Interviewer: The binder covers a patch of loops and helices, dotted with arginines, on an NAD-dependent epimerase/dehydratase domain-containing protein from Alcaligenes.

The target sequence is: MDSRQRTLLLAGAGDLGTRTGMLARHHEWPVIGLRRHVPLDDHSGIEWVEADLSEPTSLRLKHRKITHVLYAVSPDQRSQAAYERVFLHGLENLLNELDLKALKRFVFVSSSAVYGPSTEWVDENSPTEPTQFNGRVLLEAEQLLHHRIPAQAVVIRPSGLYGPGRTQLLDRLREGRATVPDDPEHWANRLHIEDAARACWHLLRTPAPFPCYIGTDSRPYRITELYDGLADLLEVAHPERRQSNEGGKRLSNQRLLDSGFQLDWPDALQGYAQLIKDGA

The starting minibinder, 89 residues long, is: MSLYEQVLTYFDDDIVEEYKEHFKRVKEIFDLIDENGKSDELLKVADEALAFLKIAFLKPEKPESDEIAELEFNEQLDYFLKRVKKIIS

This is the structural model for those sequences.
Amino acid sequence: MDSRQRTLLLAGAGDLGTRTGMLARHHEWPVIGLRRHVPLDDHSGIEWVEADLSEPTSLRLKHRKITHVLYAVSPDQRSQAAYERVFLHGLENLLNELDLKALKRFVFVSSSAVYGPSTEWVDENSPTEPTQFNGRVLLEAEQLLHHRIPAQAVVIRPSGLYGPGRTQLLDRLREGRATVPDDPEHWANRLHIEDAARACWHLLRTPAPFPCYIGTDSRPYRITELYDGLADLLEVAHPERRQSNEGGKRLSNQRLLDSGFQLDWPDALQGYAQLIKDGA
Amino acid sequence: MSLYEQVLTYFDDDIVEEYKEHFKRVKEIFDLIDENGKSDELLKVADEALAFLKIAFLKPEKPESDEIAELEFNEQLDYFLKRVKKIIS
């Protein structure tokens, strides 16, 4: 078997999936993207295939020698049924359609939502105690994946993504509409979308990976420090505090860094400062 | 039909049940508007709050983290409640 034969499938070609696919194209990997509506005028070099992961008859992948998968789907709405359709049924449908003998790596984009609130640092060995259905469905999907393809599966659990096109908090701060939890022990975690894509690309290629990685930048902030810092960058008033029982957690990225990944945006206030300079 | 009952017609029962604690806060906002005469100012808040709820639940969600979504939800519900209370004071 030619060990240099590589084809990346994007299962979910939204923002994160497309950014990662473009990185793969820059490295001359063939890339197939699954999309419900194929673009007519596309110069990305991605081979688009019209498909719906929740519809198994739309998947015709057995003859396509797929070696690598990035699973980065988005549900249609914020409901348990929508999550189950894309993260459980869609995942199982895809696994049934792939030639698993050809498969070398499957990177599944989960979420830090699988962890509950904690006063301790959270790492990949911490308990997964989700408090809402989204984390519960994602955790079940992770378990399904590791059961079916334990040798190929790598899970990334990103924190809150920010970056180009993800700047709605800045607008709320400018308009005086933002408030922040009145809890100095409430921690927030962020990951720049470009680093999320670079981390996915890294994990598609990392030799001897761990089964799971937390994806977050190197600077968790107390939520009040983050919001006040953003307000300072925008030169607006600090947001009002509100009473909250939301709870937070501090996520460790140490496993990801130990694998050789380097963040371009290790500090969310610096990343937001650049977004503001760029016109956000 | 109350304003809150009208708001619920936009959302599937499973969404309302999954977020029942959040929808208790939504109910508080719309009940206050109903109880206080539904002035043009109060109805504008009702329209803005409903528009926010539609975006929060009916637009595709990325699987990145519920942390941001939860913060935004609580922030905006607090904002709308404060606006209603200011108008009726």

How do they meet?

Designer: Mainly through the binder's fifth helix and the loop before it, with help from its second and fourth helices. All structures and outcomes here are computed rather than measured. Each round makes one mutation in the incumbent, the best binder so far.

Interviewer: True or false: with Glu70Asp, the binder no longer binds as well as the starting design.

Designer: False; it is predicted to bind about as well, so the start remains the incumbent. Either acid at this fifth-helix position only grazes target Arg78, Gln132 and Glu246, so shortening it probably costs little.

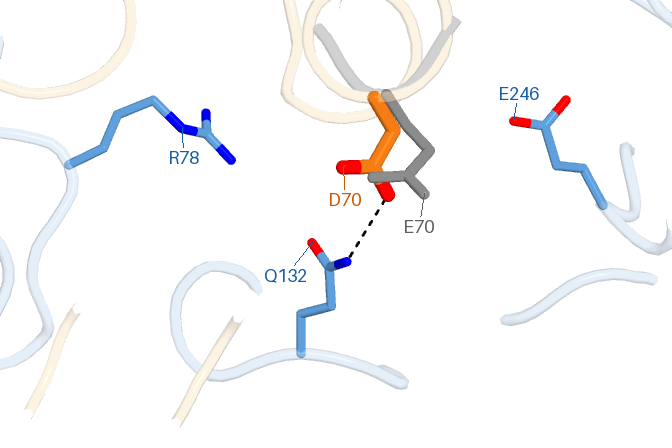
Glu70Asp, with the old side chain gray, the new one orange, and target Arg78, Gln132 and Glu246 blue. These views use one predicted model apiece and draw its polar contacts as dashes; the text goes by what most predictions agree on, which may be fewer bonds.

Interviewer: Would you keep the Phe80Val variant or drop it?

Designer: Drop it; predicted binding suffers. Binder Phe80, in the fifth helix, has no lasting contact with the target, yet the variant cannot be placed reliably. The ring may support the binder's own fold.

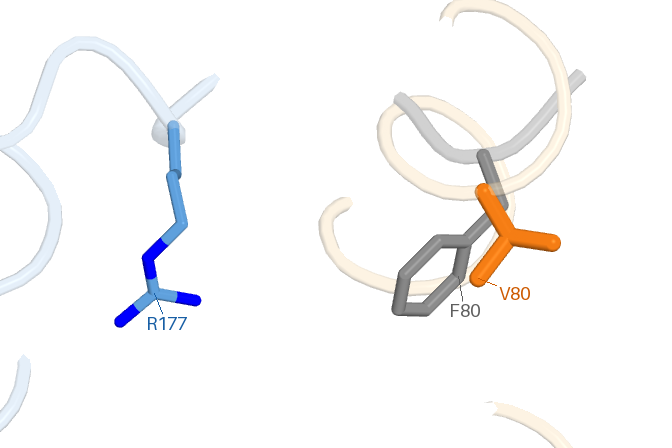
Phe80Val, shown with target Arg177.

Interviewer: How does Pro63Leu affect the thermodynamic favourability of binding?

Designer: It is predicted to go up, making this the incumbent. In the binder's loop, proline rests against target Phe87 and hydrogen-bonds through its backbone to target Ser111, whereas leucine only brushes target Arg78 and Gln168. Binder Glu67 loses a salt bridge, but binder Leu58 and Pro60 now meet target Gln77, and the backbone of binder Lys62 bonds to target Gln168. Removing proline's constraint may let the loop settle differently.

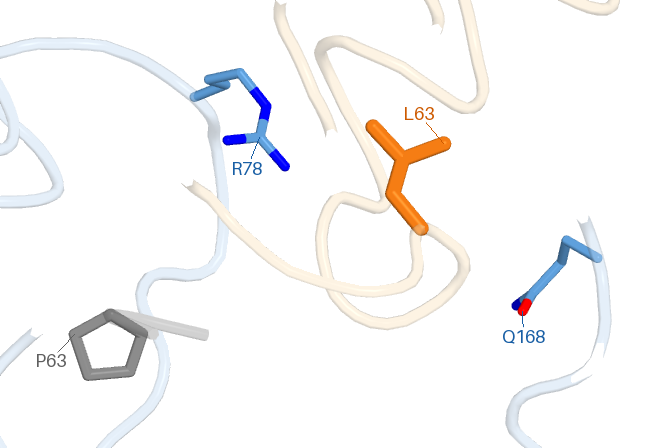
Pro63Leu, with the old binder laid onto the new pose, beside target Arg78 and Gln168.

Interviewer: True or false: with Leu63Phe, binding falls short of the incumbent's.

Designer: False; modelled binding is about equal, and leucine stays. Phenylalanine just skims target Arg166, and neighbouring contacts are both gained and lost. Neither side chain appears to be an anchor.

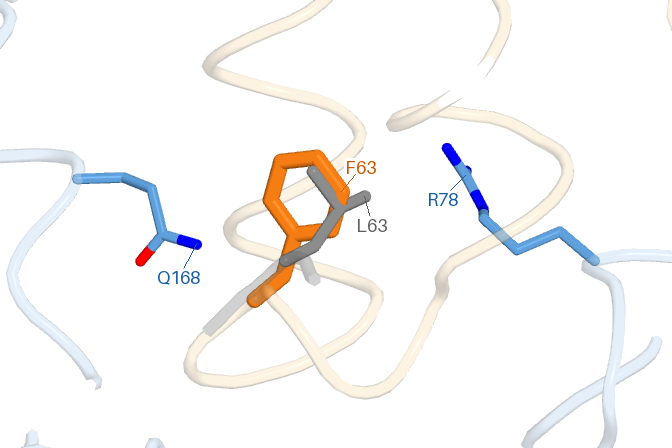
Leu63Phe, shown with target Arg78 and Gln168.

Interviewer: Would you keep or drop Pro60Tyr?

Designer: Drop it; predicted binding suffers badly. This binder loop proline nestles against target Asp76 and Gln77, and with tyrosine no dependable bound arrangement emerges. The larger ring may not fit, or the loop may need rigidity here.

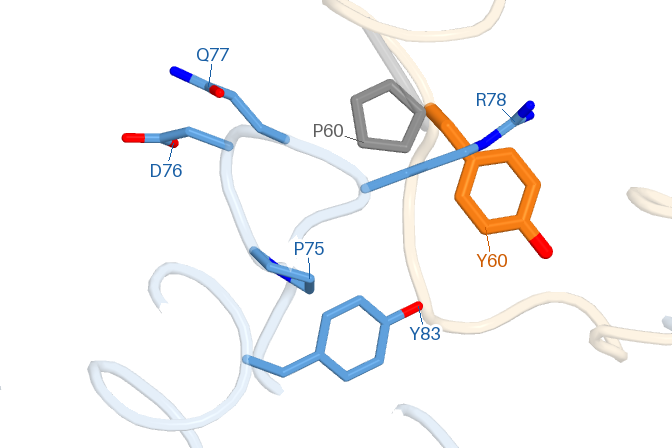
Pro60Tyr, shown with target Pro75, Asp76, Gln77, Arg78 and Tyr83.

Interviewer: What does Asp66Val do to the favourability of binding?

Designer: It goes down sharply in the prediction. Binder Asp66, early in the fifth helix, forms a salt bridge with target Arg78 and a hydrogen bond with target Tyr83. Valine's side chain can make neither, which may be why the variant has no convincing placement.

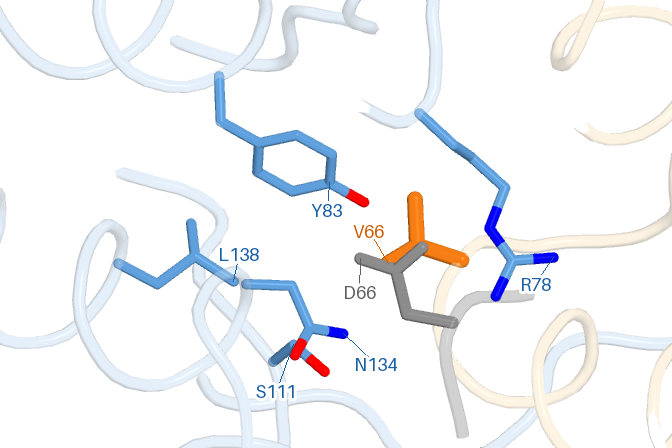
Asp66Val, shown with target Arg78, Tyr83, Ser111 and Asn134.

Interviewer: True or false: Glu64Phe binds less well than the incumbent.

Designer: True, it is expected to bind far less well. The binder's loop glutamate lies against target Arg166 and Gln168 and hydrogen-bonds to the backbone of target Gln168 and Leu169. A phenyl ring cannot replace those bonds, a likely cause, though how the variant sits is uncertain.

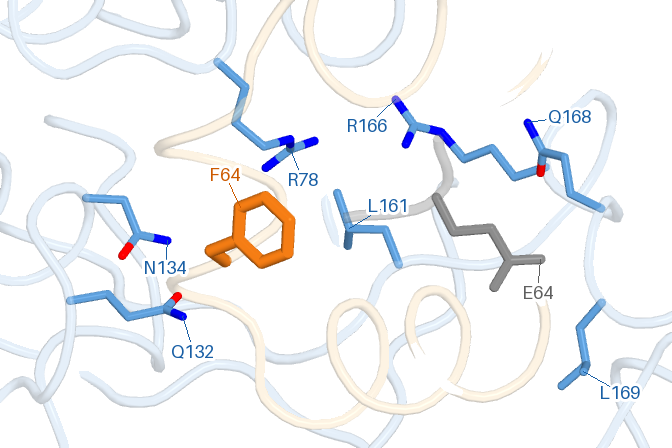
Glu64Phe, laid onto the earlier design's pose, with target Leu161, Arg166, Gln168 and Leu169.

Interviewer: Is Leu58Asn one to keep or drop?

Designer: Either way; computed binding hardly shifts, so the incumbent stands. In the fourth helix, leucine's packing against target Gln77 gives way to a hydrogen bond from asparagine. Binder Asp66 and Glu67 gain bonds while binder Glu64 loses some, plausibly an even trade.

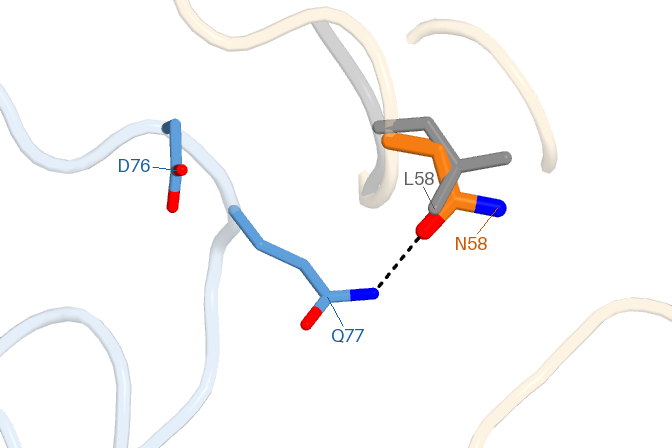
Leu58Asn, shown with target Asp76 and Gln77.

Interviewer: How is the favourability of binding affected by Asp66Glu?

Designer: It is essentially unaffected in the prediction, and aspartate stays. Glutamate preserves the links to target Arg78 and Tyr83 and adds a hydrogen bond to target Asn134. Set beside valine, this suggests that the acid group matters more than its reach.

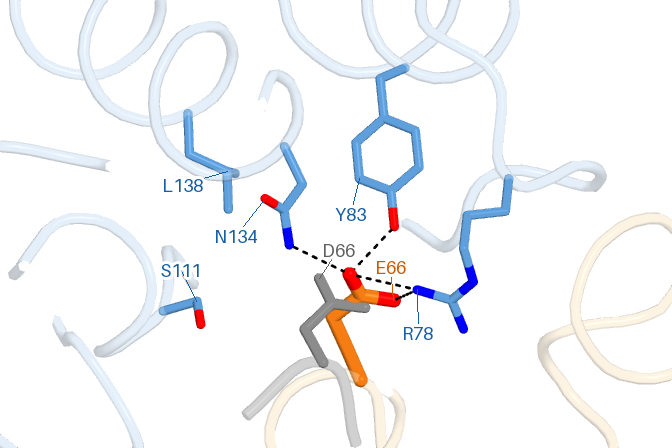
Asp66Glu, shown with target Arg78, Tyr83, Ser111 and Asn134.

Interviewer: True or false: with Glu72Asp, the binder no longer matches the incumbent.

Designer: True, it is predicted to bind less well. This fifth-helix glutamate lies against target Arg172 and pairs with its charge. Aspartate pairs with target Arg242 instead, the binder shifts, and its loop loses bonds to target Gln168. Here reach does seem to matter.

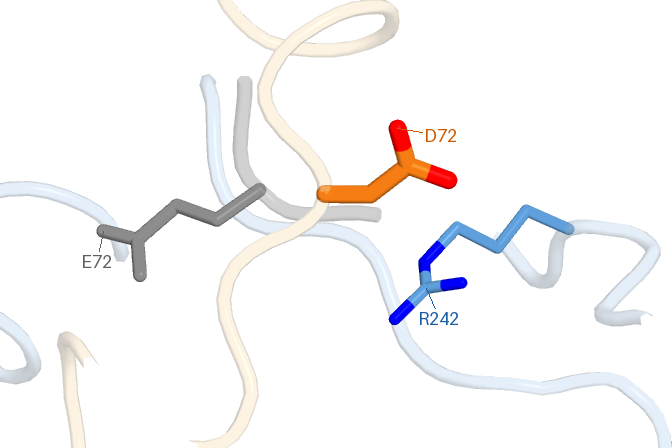
Glu72Asp, with the old binder laid onto the new pose, beside target Arg242.

Interviewer: Would you keep Tyr19Asn or drop it?

Designer: Keep it; predicted binding improves, and it becomes the incumbent. Tyrosine, just past the second helix, leans on target Arg78 and Phe133, while asparagine hydrogen-bonds to that arginine's backbone. A small amide may suit this target loop better, although contacts also change elsewhere, with binder Glu64 gaining a bond to target Tyr272.

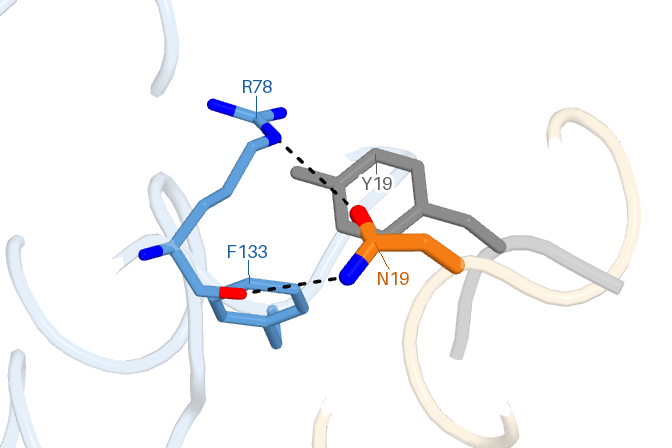
Tyr19Asn, shown with target Arg78 and Phe133.

Interviewer: What happens to the favourability of binding with Glu75Ser?

Designer: It is computed to stay about level, so glutamate remains. This fifth-helix position gives up a salt bridge to target Arg172 and a hydrogen bond to target Tyr227. Serine bonds to the backbone of target Thr179, and binder Asp78 also engages that threonine, perhaps compensating.

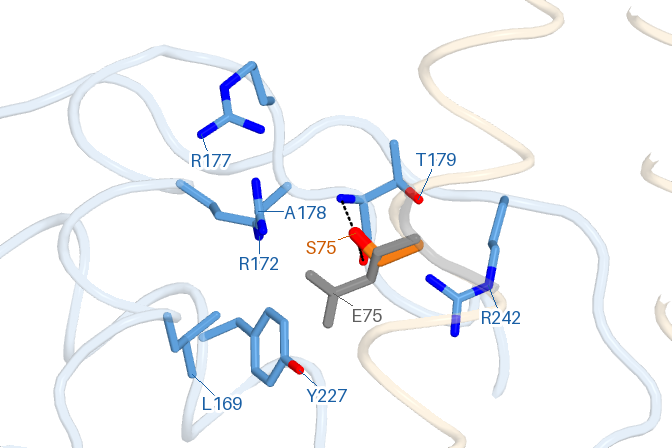
Glu75Ser, shown with target Arg172, Ala178, Thr179 and Tyr227.

Interviewer: True or false: Ile15Thr leaves binding weaker than the incumbent's.

Designer: True, and much weaker, by prediction. The second-helix isoleucine makes only glancing contact with target Gln77, Arg78 and Ser79. Threonine adds a hydrogen bond to that glutamine, but binder Glu64 loses contacts with target Arg166 and Gln168. The local contacts alone do not explain so large a fall.

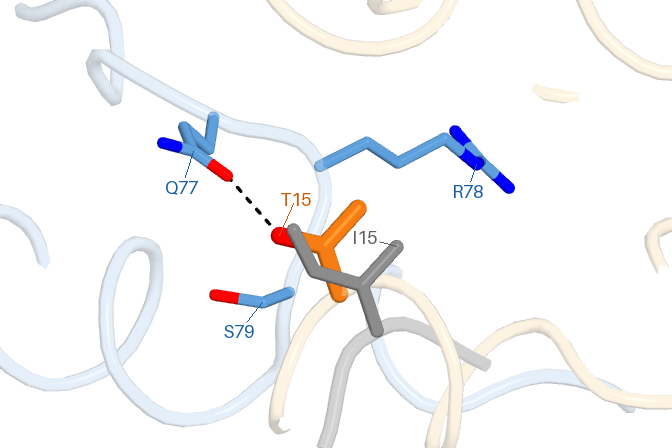
Ile15Thr, shown with target Gln77, Arg78 and Ser79.

Interviewer: Do you keep or drop Ser65Asp?

Designer: Drop it; modelled binding suffers. Both residues at this loop position hydrogen-bond to the backbone of target Leu161, but with aspartate, binder Glu64 loses its hold on target Arg166 and Tyr272. Another charge in an already acidic stretch may unsettle the loop.

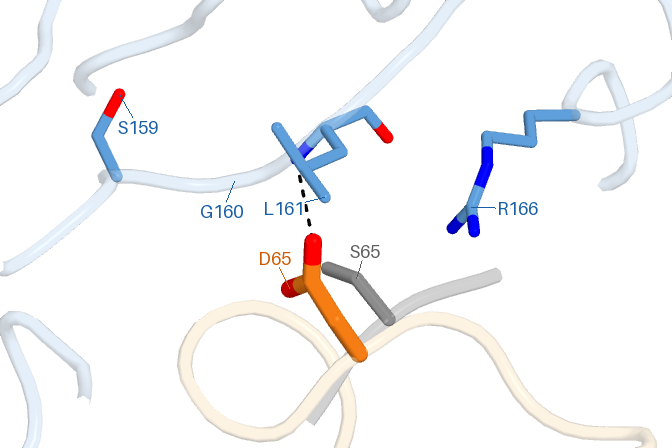
Ser65Asp, shown with target Ser159, Gly160, Leu161 and Arg166.

Interviewer: How does Asp78Asn change the favourability of binding?

Designer: It is predicted to go down steeply. The binder's fifth-helix aspartate sits against target Arg242, whereas asparagine finds no stable partner, and binder Glu64 and Ser65 lose contacts too. Since the two side chains are similar in size, the missing negative charge is a plausible cause.

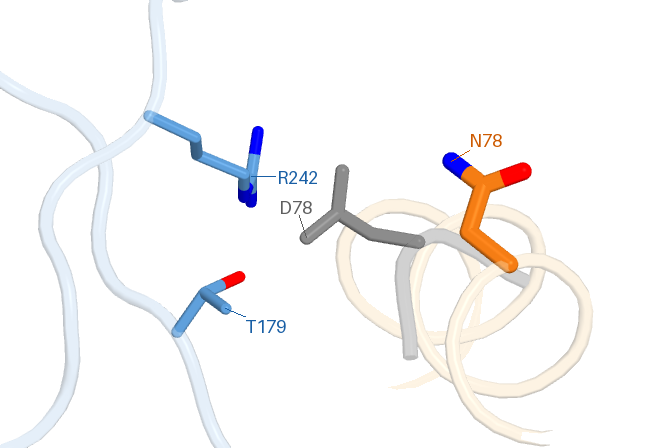
Asp78Asn, shown with target Thr179 and Arg242.

Interviewer: True or false: with Phe73Ile, the binder no longer binds as well as the incumbent.

Designer: False; it is predicted to bind far better and takes over as incumbent. Phenylalanine at this fifth-helix position has no persistent target contact, and isoleucine scarcely reaches target Arg78. However, binder Glu70 now presses against target Gln132, and binder Asp78 hydrogen-bonds to target Thr179. The benefit may be indirect, through a better-seated helix.

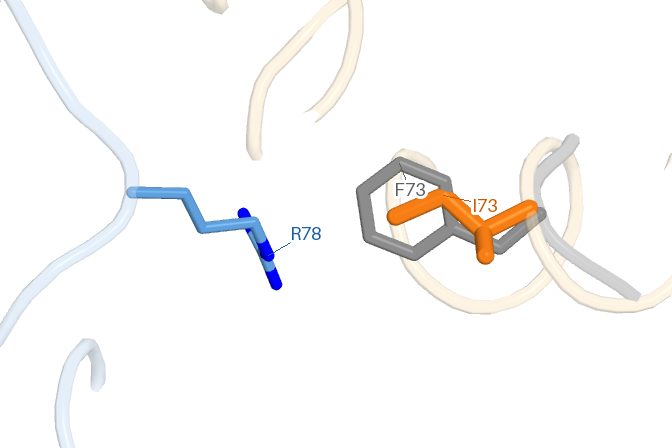
Phe73Ile, shown with target Arg78.

Interviewer: Would you keep the Glu18Asp variant or drop it?

Designer: Keep it as the new incumbent; computed binding improves. In the second helix, both acids contact target Gln80 and Phe133 and bond to the glutamine's backbone. Aspartate also meets target Ser79, while binder Ile15 settles against target Gln77. The shorter side chain may allow a closer fit.

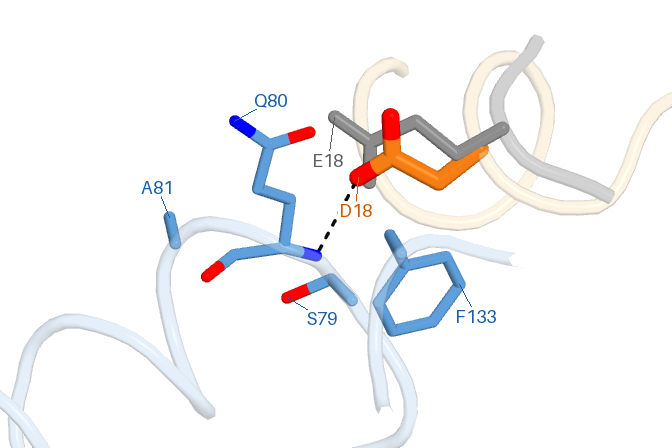
Glu18Asp, shown with target Ser79, Gln80, Ala81 and Phe133.

Interviewer: Which design ranks highest overall?

Designer: The one carrying Glu18Asp+Tyr19Asn+Pro63Leu+Phe73Ile. Its predicted binding is far better than the start's, and its interface is modelled with confidence.

Its sequence is: MSLYEQVLTYFDDDIVEDNKEHFKRVKEIFDLIDENGKSDELLKVADEALAFLKIAFLKPEKLESDEIAELEINEQLDYFLKRVKKIIS

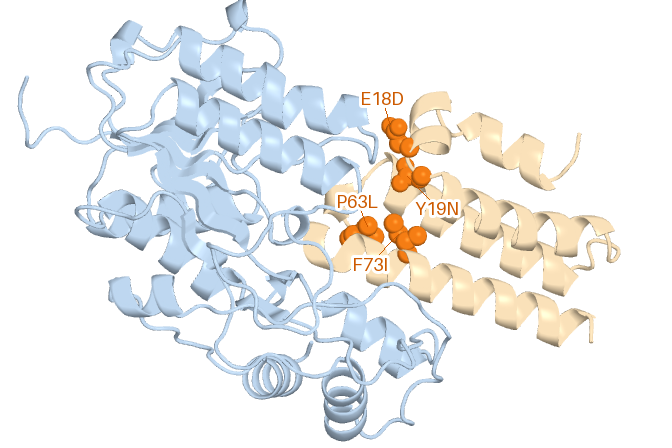
The whole final complex, with the target pale blue, the binder pale orange, and side chains that differ from the start as orange spheres.

Interviewer: So what does this target want from a binder?

Designer: The predictions favour an acidic fifth helix facing the target's arginines. Binder position 66 takes either acid against target Arg78, position 72 prefers the longer glutamate against target Arg172, and position 78 prefers aspartate to its neutral amide beside target Arg242. Not every salt bridge is essential, since binder position 75 tolerates serine. Binder Ile68 and Leu71 add nonpolar packing, though no round tests them.

In the binder's preceding loop, they favour proline at 60, leucine or phenylalanine over proline at 63, and Glu64 and Ser65 for bonding to the target's backbone. Around the binder's second helix, they favour short polar residues at 18 and 19, with isoleucine at 15.

They argue against aromatic rings at binder positions 60 and 64, aspartate at 65, valine at 66 and threonine at 15. Binder residues with little or no target contact deserve attention too: the predictions favour phenylalanine over valine at 80, and strongly favour isoleucine over phenylalanine at 73.